The target is a nucleotidyltransferase from Thermococcus, possibly a single domain of it.

Target sequence: MKEKELIKETVVEVCRELGIGLEDIILFGSRARGDFRKDSDWDILIVTGRELSWRERLHLSGEIRKRLAKRGMPIDVLIISREKLDKLKNDPGYVYSYALSEGIRV

Starting nanobody, numbered sequentially along its chain: DVQLVESGGGLVQPGGSLRLSCAASGDTFSDLVMGWYRQAPGKQRELVATIGLAGTTNYADSVKGRFTISRDNAKNTVYLQMNSLRPEDTAVYYCNAENYFGGPEPKDYWGQGTLVTVSS

This is the structural model for those sequences.
């Protein structure tokens, strides 16, 4: 419960600093399935409202990971635009189909 | 869209206190970054305080230690407790909401403002 709120606030804070709009934040992986271990990472898919440059992706993911690490939350971040997600979400060759299948909106 | 209605402004003596309220309607309140801004006559609007989705606060240096921002998500309301008021705090105070969800660009919403006058 508190971890999801902290993830959401942190993502919003960094997006606010960068002027980036969001569509969704999706928790997936073991934390979403409920089969996690105490030391499991938090797997997060960030769906942005527009395509980001590689530099914007590095900055967004890096700042989020850094800030949450200071709070004791090891996080893996994936970033995709809504447009690209819509094209790939039904393709089982990409992580997005199973992230959406098992994911919890934050 | 978000609609914001401020209340609680008025005339107060230096050293006094006021509590501003801002009621929000429309979008999901818990997804909004909330804030207070102020504008004195002839000056630019300036940030006073913000409060994030999980309650993280930030304050302008000029109000630190005197003002406290808080939110009540059950009532869709944000507050500004203003203590130790000074004449230079005289301004129209505006509630602000920022929504980062639902589009390629963030969206801002503003209330109509409430006047605070600090005078002898």
């Amino acid at each position: 419960m508190k971890e999801k709120e902290l993830i959401k606030e942190t993502v919003v804070e960094v997006c606010r600093e960068l002027g980036i709009g969001l569509e969704d934040i999706i928790l997936f992986g073991s934390r979403a399935r409920g089969d996690f271990r105490k030391d499991s990472d938090w797997d997060i898919l960030i769906v942005t409202g527009r395509e980001l440059s590689w530099r914007e992706r590095l900055h967004l993911s890096g700042e989020i990971r850094k800030r949450l690490a200071k709070r004791g939350m090891p996080i893996d971040v994936l970033i995709i635009s809504r447009e690209k997600l819509d094209k790939l979400k039904n393709d089982p060759g990409y992580v997005y189909s199973y992230a959406l299948s098992e994911g919890i909106r934050v | 869209d978000v609609q914001l209605v401020e209340s609680g402004g008025g005339l107060v003596q230096p050293g006094g206190s006021l509590r501003l309220s801002c009621a929000a309607s429309g979008d999901t309140f818990s997804d909004l970054v909330m804030g207070w801004y102020r504008q004195a006559p002839g000056k630019q609007r300036e940030l006073v305080a913000t409060i994030g989705l999980a309650g993280t606060t930030n304050y302008a240096d000029s109000v630190k230690g005197r003002f406290t921002i808080s939110r009540d998500n059950a009532k869709n309301t944000v507050y500004l407790q203003m203590n130790s008021l000074r004449p230079e705090d005289t301004a129209v105070y505006y509630c602000n909401a920022e929504n980062y969800f639902g589009g390629p660009e963030p969206k801002d919403y503003w209330g109509q403002g409430t006047l605070v006058t600090v005078s002898s």

All structures and outcomes here are computed predictions, judged at the binding interface, rather than measurements.

Problem: The nanobody's Glu105, in CDR3, only grazes the target's Gly21. Would E105N be a predicted gain or loss for binding?

Solution: Neither one. Asn105 grazes Gly21 just as lightly, so the negative charge seems to matter little here. The starting design remains the template, the best design so far, on which each round builds.

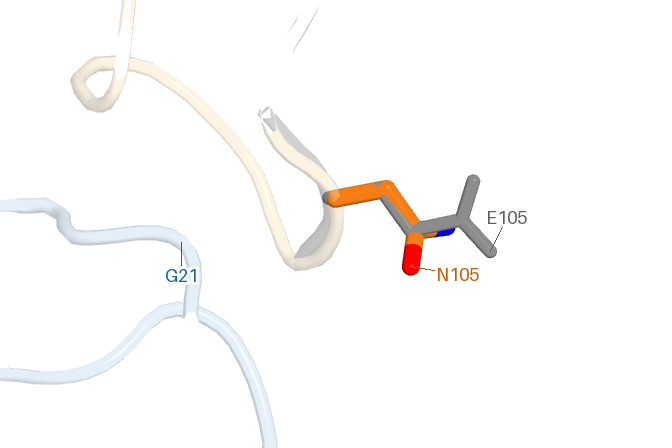
E105N beside the target's Gly21, with the old side chain gray, the new one orange and target residues blue. Only one of the repeated predictions is pictured each time, with dashes for its possible hydrogen bonds; the discussion ignores those that don't recur across predictions.

Problem: In CDR3, Glu98 packs against the target's Arg16 and forms a salt bridge with it. Gly103 hydrogen-bonds through its backbone to the target's Glu23, while Pro104 makes a backbone bond with Gly21 and rests on Gly49. How would you describe the predicted impact of E98W, G103H and P104Y?

Solution: Strongly negative, most likely. No reliable complex emerges, and the template stays. Losing the salt bridge or crowding the loop with rings could each be responsible.

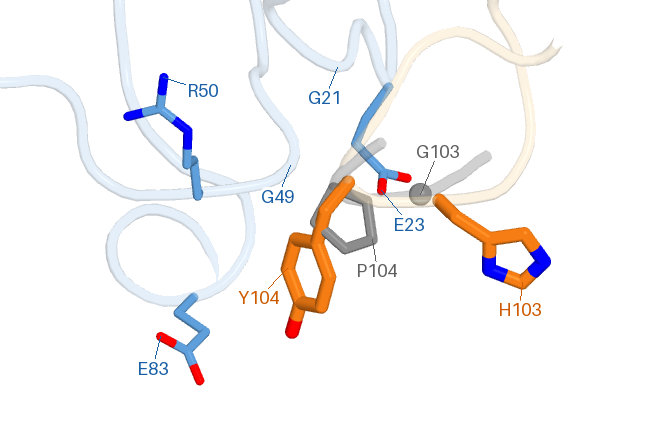
P104Y and G103H with the target's Gly21, Glu23, Gly49, Arg50 and Glu83.

Problem: Ala54, in CDR2, lies against Glu5 and Glu9 on a target helix, and its backbone hydrogen-bonds to Glu9. Is the A54P variant expected to bind less or more avidly than the template?

Solution: Far less avidly, with no dependable placement on the target, so it is dropped. Proline lacks a backbone NH and restricts the loop's shape, which probably disrupts the hold on Glu9.

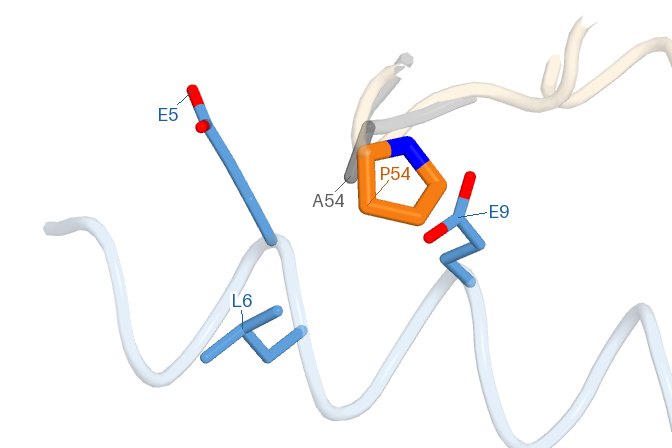
A54P laid onto the template's pose, near the target's Glu5, Leu6 and Glu9.

Problem: If that same Ala54, next to the target's Glu5 and Glu9, underwent A54Y, would you predict a stronger or weaker binder?

Solution: Stronger, in the model. Tyr54 keeps alanine's contacts, including the backbone bond, and also reaches the target's Lys8. Its ring plausibly covers the hydrocarbon stems of these charged side chains. Although the nanobody's Tyr100 loses its packing against the target's Val12, this variant becomes the template.

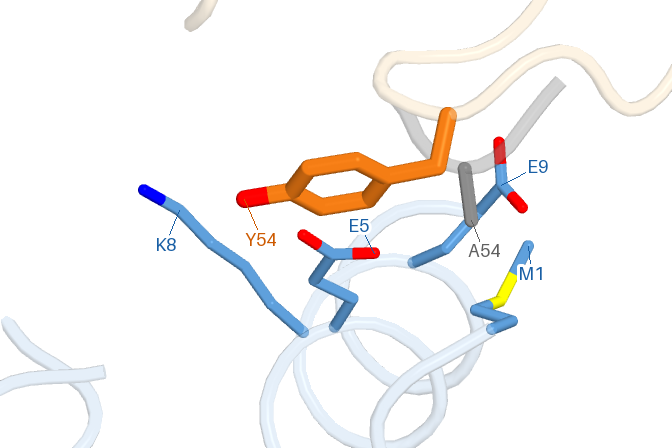
A54Y with the target's Met1, Glu5, Lys8 and Glu9.

Problem: In the new template, Pro104 only brushes the target's Gly21, Gly49 and Arg50. Would P104R be a computed gain or loss?

Solution: Neither one. Arg104 settles against Gly49, while the nanobody's Gly103 loses its backbone bond to the target's Glu23. These changes may offset each other, and the template is unchanged.

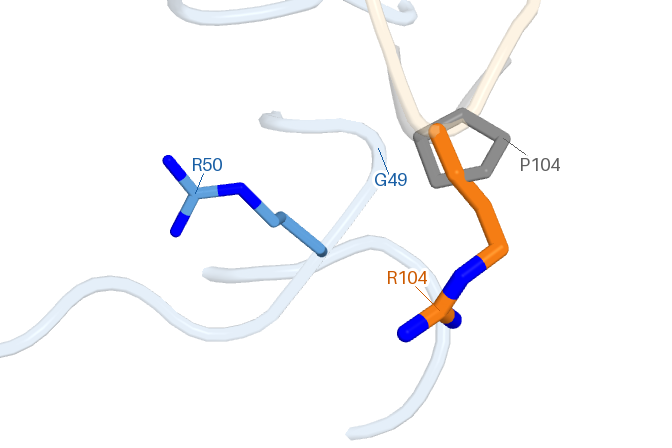
P104R beside the target's Gly49 and Arg50.

Problem: Leu53, in CDR2, leans on the target's Lys8 and Val12 and bonds through its backbone to Glu9. Tyr54 covers the target's Glu5, Lys8 and Glu9. Tyr100, in CDR3, lies against the target's Cys15 and Arg16 and pairs backbones with Leu22. What impact would you predict for L53D, Y54W and Y100S?

Solution: Very negative, most likely. The complex cannot be modelled with confidence, and the template stands. Aspartate would bring a negative charge near Glu9 and serine would remove a broad packing surface, but no single mutation can be blamed.

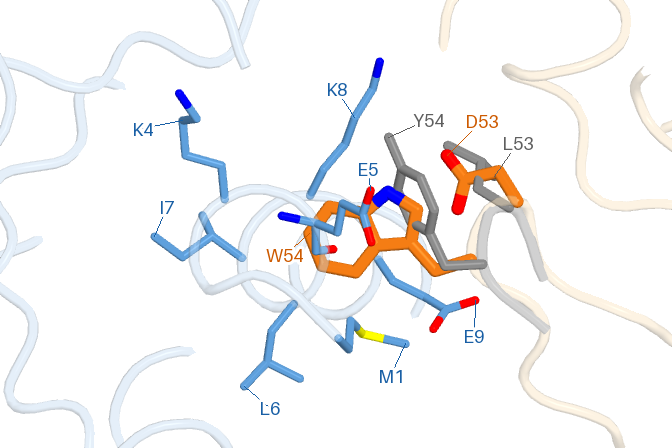
Y54W and L53D laid onto the template's pose, with the target's Met1 and Lys4 through Glu9.

Problem: Thr50, in CDR2, lightly touches the target's Arg16, and Tyr54 rests on the helix as before. Phe101, in CDR3, nestles among the target's Lys8, Val12, Leu22 and Ile25. With T50N, Y54W and F101A, is the nanobody expected to bind less or more avidly?

Solution: Much less avidly. No trustworthy pose is found, so nothing is kept. Alanine would leave a largely hydrophobic patch uncovered, a reasonable explanation, though the other mutations may contribute.

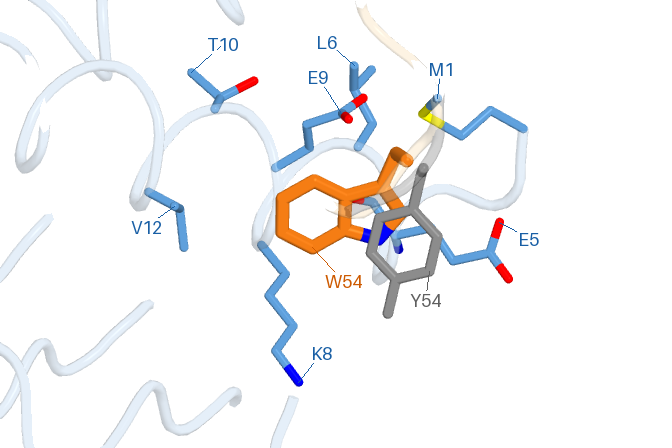
Y54W laid onto the template's pose, near the target's Met1, Glu5, Leu6, Lys8, Glu9, Thr10 and Val12.

Problem: Leu53 and Phe101 both contact the target's Lys8 and Val12, while Pro106, in CDR3, lies along the target loop of Gly19, Ile20 and Gly21. Would L53W, F101K and P106H make a stronger or weaker predicted binder?

Solution: Far weaker, with no convincing bound arrangement, and the template holds. Lysine would put a charge among nonpolar groups and near Lys8. The new rings may also fit poorly.

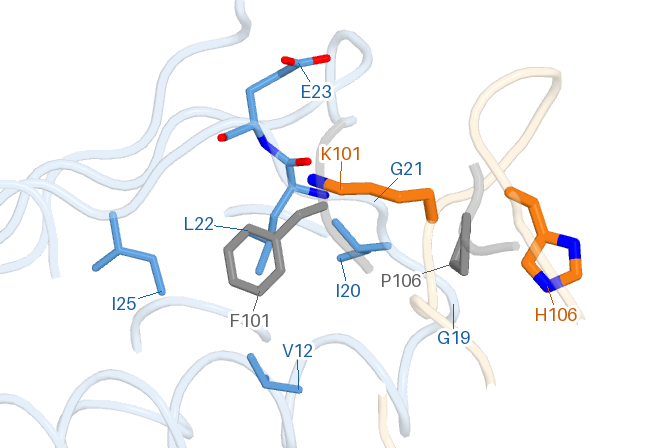
F101K and P106H laid onto the template's pose, with the target's Val12, Gly19 through Glu23, and Ile25.

Problem: Thr28, in CDR1, has no lasting target contact. Gly102, in CDR3, pairs its backbone with the target's Leu22, and Pro104 skims Gly21, Gly49 and Arg50. Would T28N, G102S and P104R be a predicted gain or loss?

Solution: A gain, and all three enter the template. Asn28 stays clear of the target, Ser102 merely grazes Leu22, and Arg104 skims the same residues as proline. The nanobody's Tyr100 regains the target's Val12, while Gly103 loses its bond to Glu23. These contacts do not readily explain the improvement. P104R alone is neutral, so its companions or the combination presumably matter.

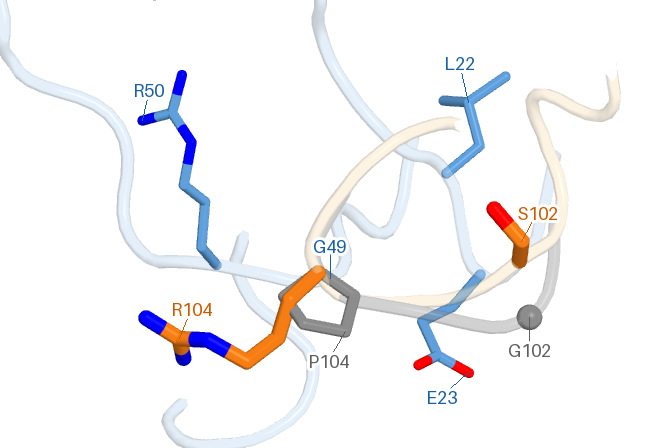
P104R and G102S with the target's Leu22, Glu23, Gly49 and Arg50.

Problem: Tyr100 now covers the target's Val12, Cys15 and Arg16, Phe101 fills the patch by Leu22 and Ile25, and Arg104 has only glancing contacts. How would you describe the predicted impact of Y100M, F101R and R104H?

Solution: Sharply negative, most likely. The binding geometry is uncertain, and the variant is discarded. Both aromatic anchors vanish together, and arginine probably suits the nonpolar patch poorly, though its effect is not isolated.

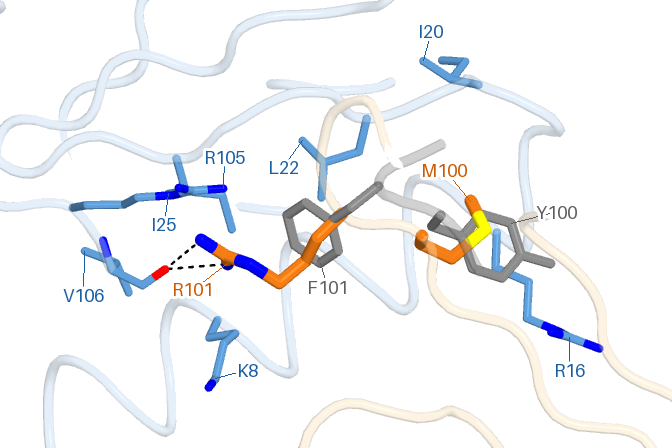
Y100M and F101R with the target's Lys8, Arg16, Ile20, Leu22, Ile25, Arg105 and Val106.

Problem: Gly52, in CDR2, makes only faint contact with the target's Glu9. Is the G52Y variant expected to bind less or more avidly than the template?

Solution: Far less avidly. It finds no credible pose and is set aside. With its present neighbours, the loop may be unable to accommodate a large ring in place of glycine.

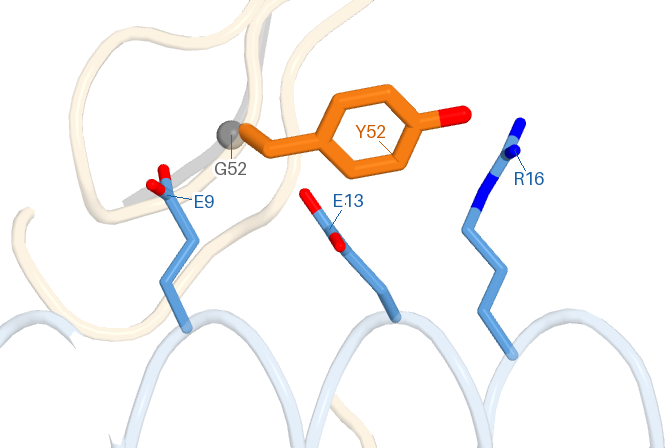
G52Y laid onto the template's pose, near the target's Glu9, Glu13 and Arg16.

Problem: Glu98 forms a salt bridge with the target's Arg16, Gly103 brushes Gly21, Leu22, Glu23 and Gly49, and Pro106 lies on Gly19 through Gly21. If E98Y, G103Y and P106H were made, would you predict a stronger or weaker binder?

Solution: Much weaker, with no reliable docking, so the template stays. As in round 2, the salt bridge is removed and Gly103 gains bulk. Either could be costly, as could losing the proline.

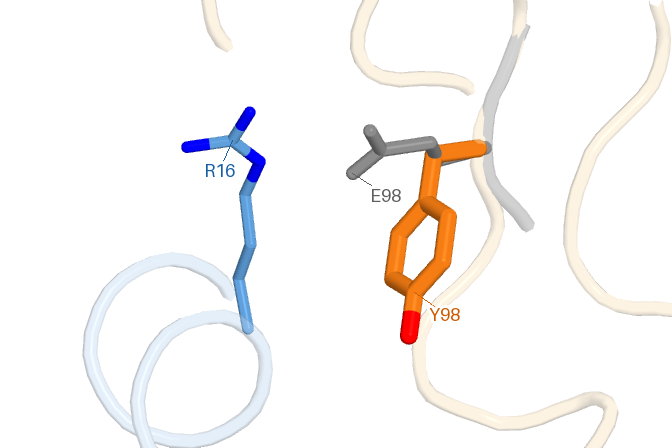
E98Y laid onto the template's pose, beside the target's Arg16.

Problem: Leu53 sits on the target's Lys8 and Val12, Tyr54 on Met1, Glu5, Lys8 and Glu9, and Pro106 on Gly19 through Gly21. Would L53I, Y54W and P106L be a computed gain or loss?

Solution: A large loss. The model cannot place this variant with confidence, and none of its mutations is kept. All are hydrophobic, so shape may be the difficulty. Y54W recurs in poorly ranked variants, but never appears alone.

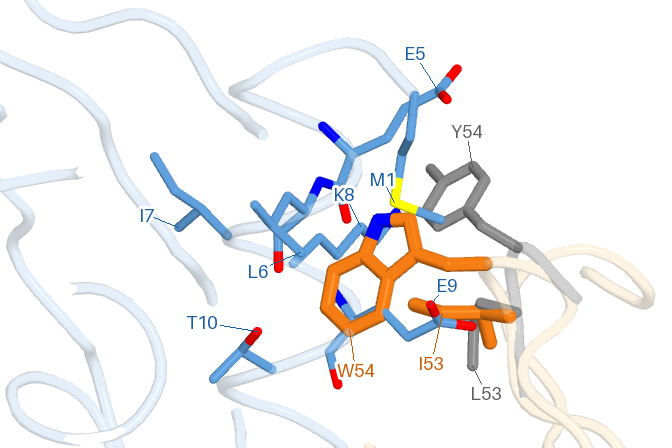
Y54W and L53I laid onto the template's pose, with the target's Met1 and Glu5 through Thr10.

Problem: Gly52 grazes the target's Glu9, and Leu53 contacts Lys8 and Val12 while bonding through its backbone to Glu9. Asp108, in CDR3, has no steady partner on the target. What impact would you predict for G52Y, L53M and D108S?

Solution: Strongly positive, most likely, and this becomes the template. Tyr52 stretches along the target helix over Glu9, Val12, Glu13 and Arg16. Met53 packs against Glu9 and Val12, without leucine's Lys8 contact or backbone bond. The nanobody's Thr50 gains a hydrogen bond to Arg16, and Ser108 stays out of contact.

Since G52Y alone fares badly, its benefit evidently depends on its company. Flexible, unbranched methionine may let the loop seat the ring, although a role for D108S cannot be excluded.

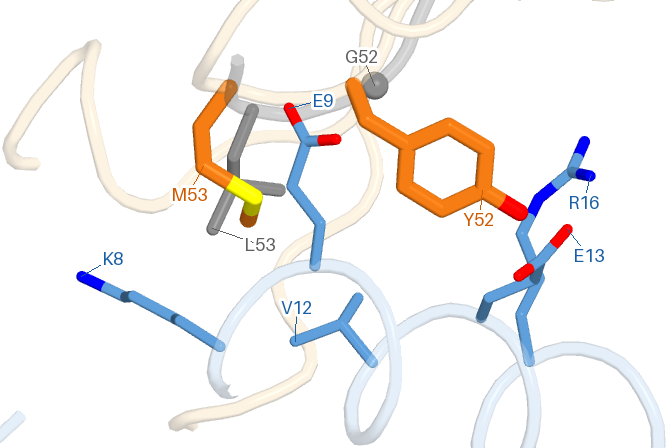
L53M and G52Y with the target's Lys8, Glu9, Val12, Glu13 and Arg16.

Problem: Tyr54 covers the target's Glu5, Lys8 and Glu9, and Thr56, also in CDR2, hydrogen-bonds to Glu9. Tyr100 spans the target's Val12, Cys15 and Arg16. Is a variant with Y54F, T56I and Y100D expected to bind less or more avidly?

Solution: Far less avidly. No well-defined complex forms in the model, and the template is retained. Isoleucine cannot replace threonine's hydroxyl bond, and aspartate offers little of tyrosine's packing surface, even with Arg16 nearby. The separate costs are unknown.

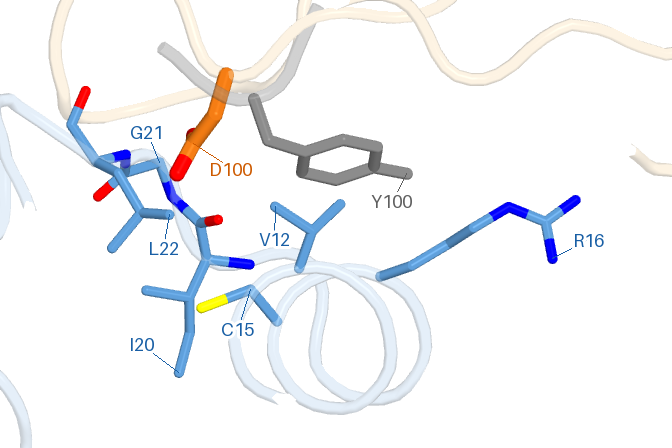
Y100D laid onto the template's pose, with the target's Val12, Cys15, Arg16, Ile20, Gly21 and Leu22.

Problem: Tyr54 rests on the target's Glu5, Lys8 and Glu9, Arg104 skims Gly21, Gly49 and Arg50, and Glu105 grazes Gly21. Would Y54A, R104P and E105R give a stronger or weaker predicted binder?

Solution: Weaker, so the template stays. Ala54 keeps Glu5 and Glu9 but no longer reaches Lys8, Pro104 rests on Gly49, and Arg105 has no steady contact. The target's Arg16 trades its hydrogen bond with the nanobody's Thr50 for one with Tyr52. Phe101 gains the target's Asp24, and Pro106 loses Gly19. Losing the ring at 54 is a likely cause, consistent with round 4, but it is not isolated here.

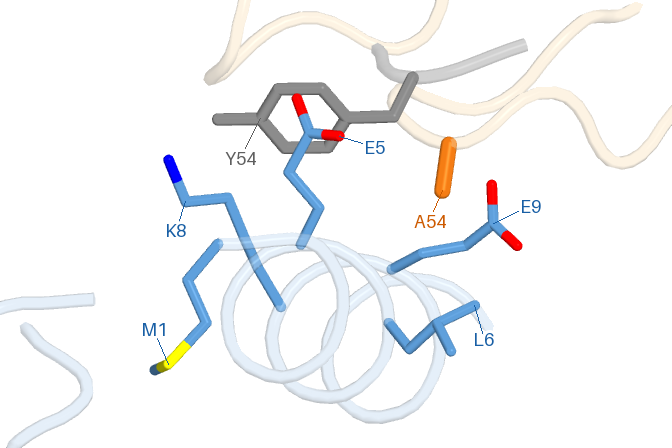
Y54A with the target's Met1, Glu5, Leu6, Lys8 and Glu9.

The best design overall comes from round 14 and carries T28N, G52Y, L53M, A54Y, G102S, P104R and D108S. It ranks far above the start, with a confidently predicted interface.

Final sequence: DVQLVESGGGLVQPGGSLRLSCAASGDNFSDLVMGWYRQAPGKQRELVATIYMYGTTNYADSVKGRFTISRDNAKNTVYLQMNSLRPEDTAVYYCNAENYFSGREPKSYWGQGTLVTVSS

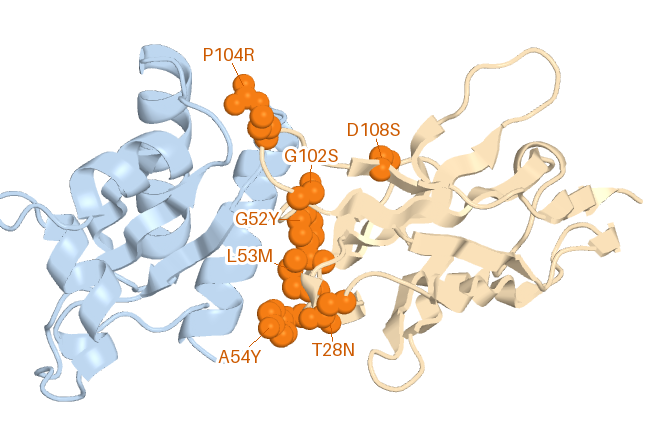
The whole final complex, with the target pale blue, the nanobody pale orange and the side chains that differ from the start as orange spheres.

The predictions favor a binder that covers the target helix from Glu5 to Arg16 with aromatic rings and meets its charges with polar partners. In CDR2, that means tyrosine at 54, and tyrosine at 52 accompanied by Met53, a pair seen only together with Ser108. The backbones of Tyr54 and Gly55 and the hydroxyl of Thr56 hold the target's Glu9. The nanobody's Asp31 forms a salt bridge with Lys8, while Glu98 and Thr50 engage Arg16.

In CDR3, the models favor keeping aromatic Tyr100 and Phe101 over the target's nonpolar surface around Val12, Cys15, Leu22 and Ile25. The backbones of Tyr100 and Gly103 bond to Leu22, and compact Pro106 fits against Gly19 through Gly21. Positions 104 and 105 appear more tolerant.

The clearest things to avoid are proline at 54 and tyrosine at 52 without its companion mutations. On weaker evidence, from combined mutations only, the predictions also disfavor small or charged residues at 100 and 101, tryptophan at 54, rings at 98 and 103, and replacing Pro106.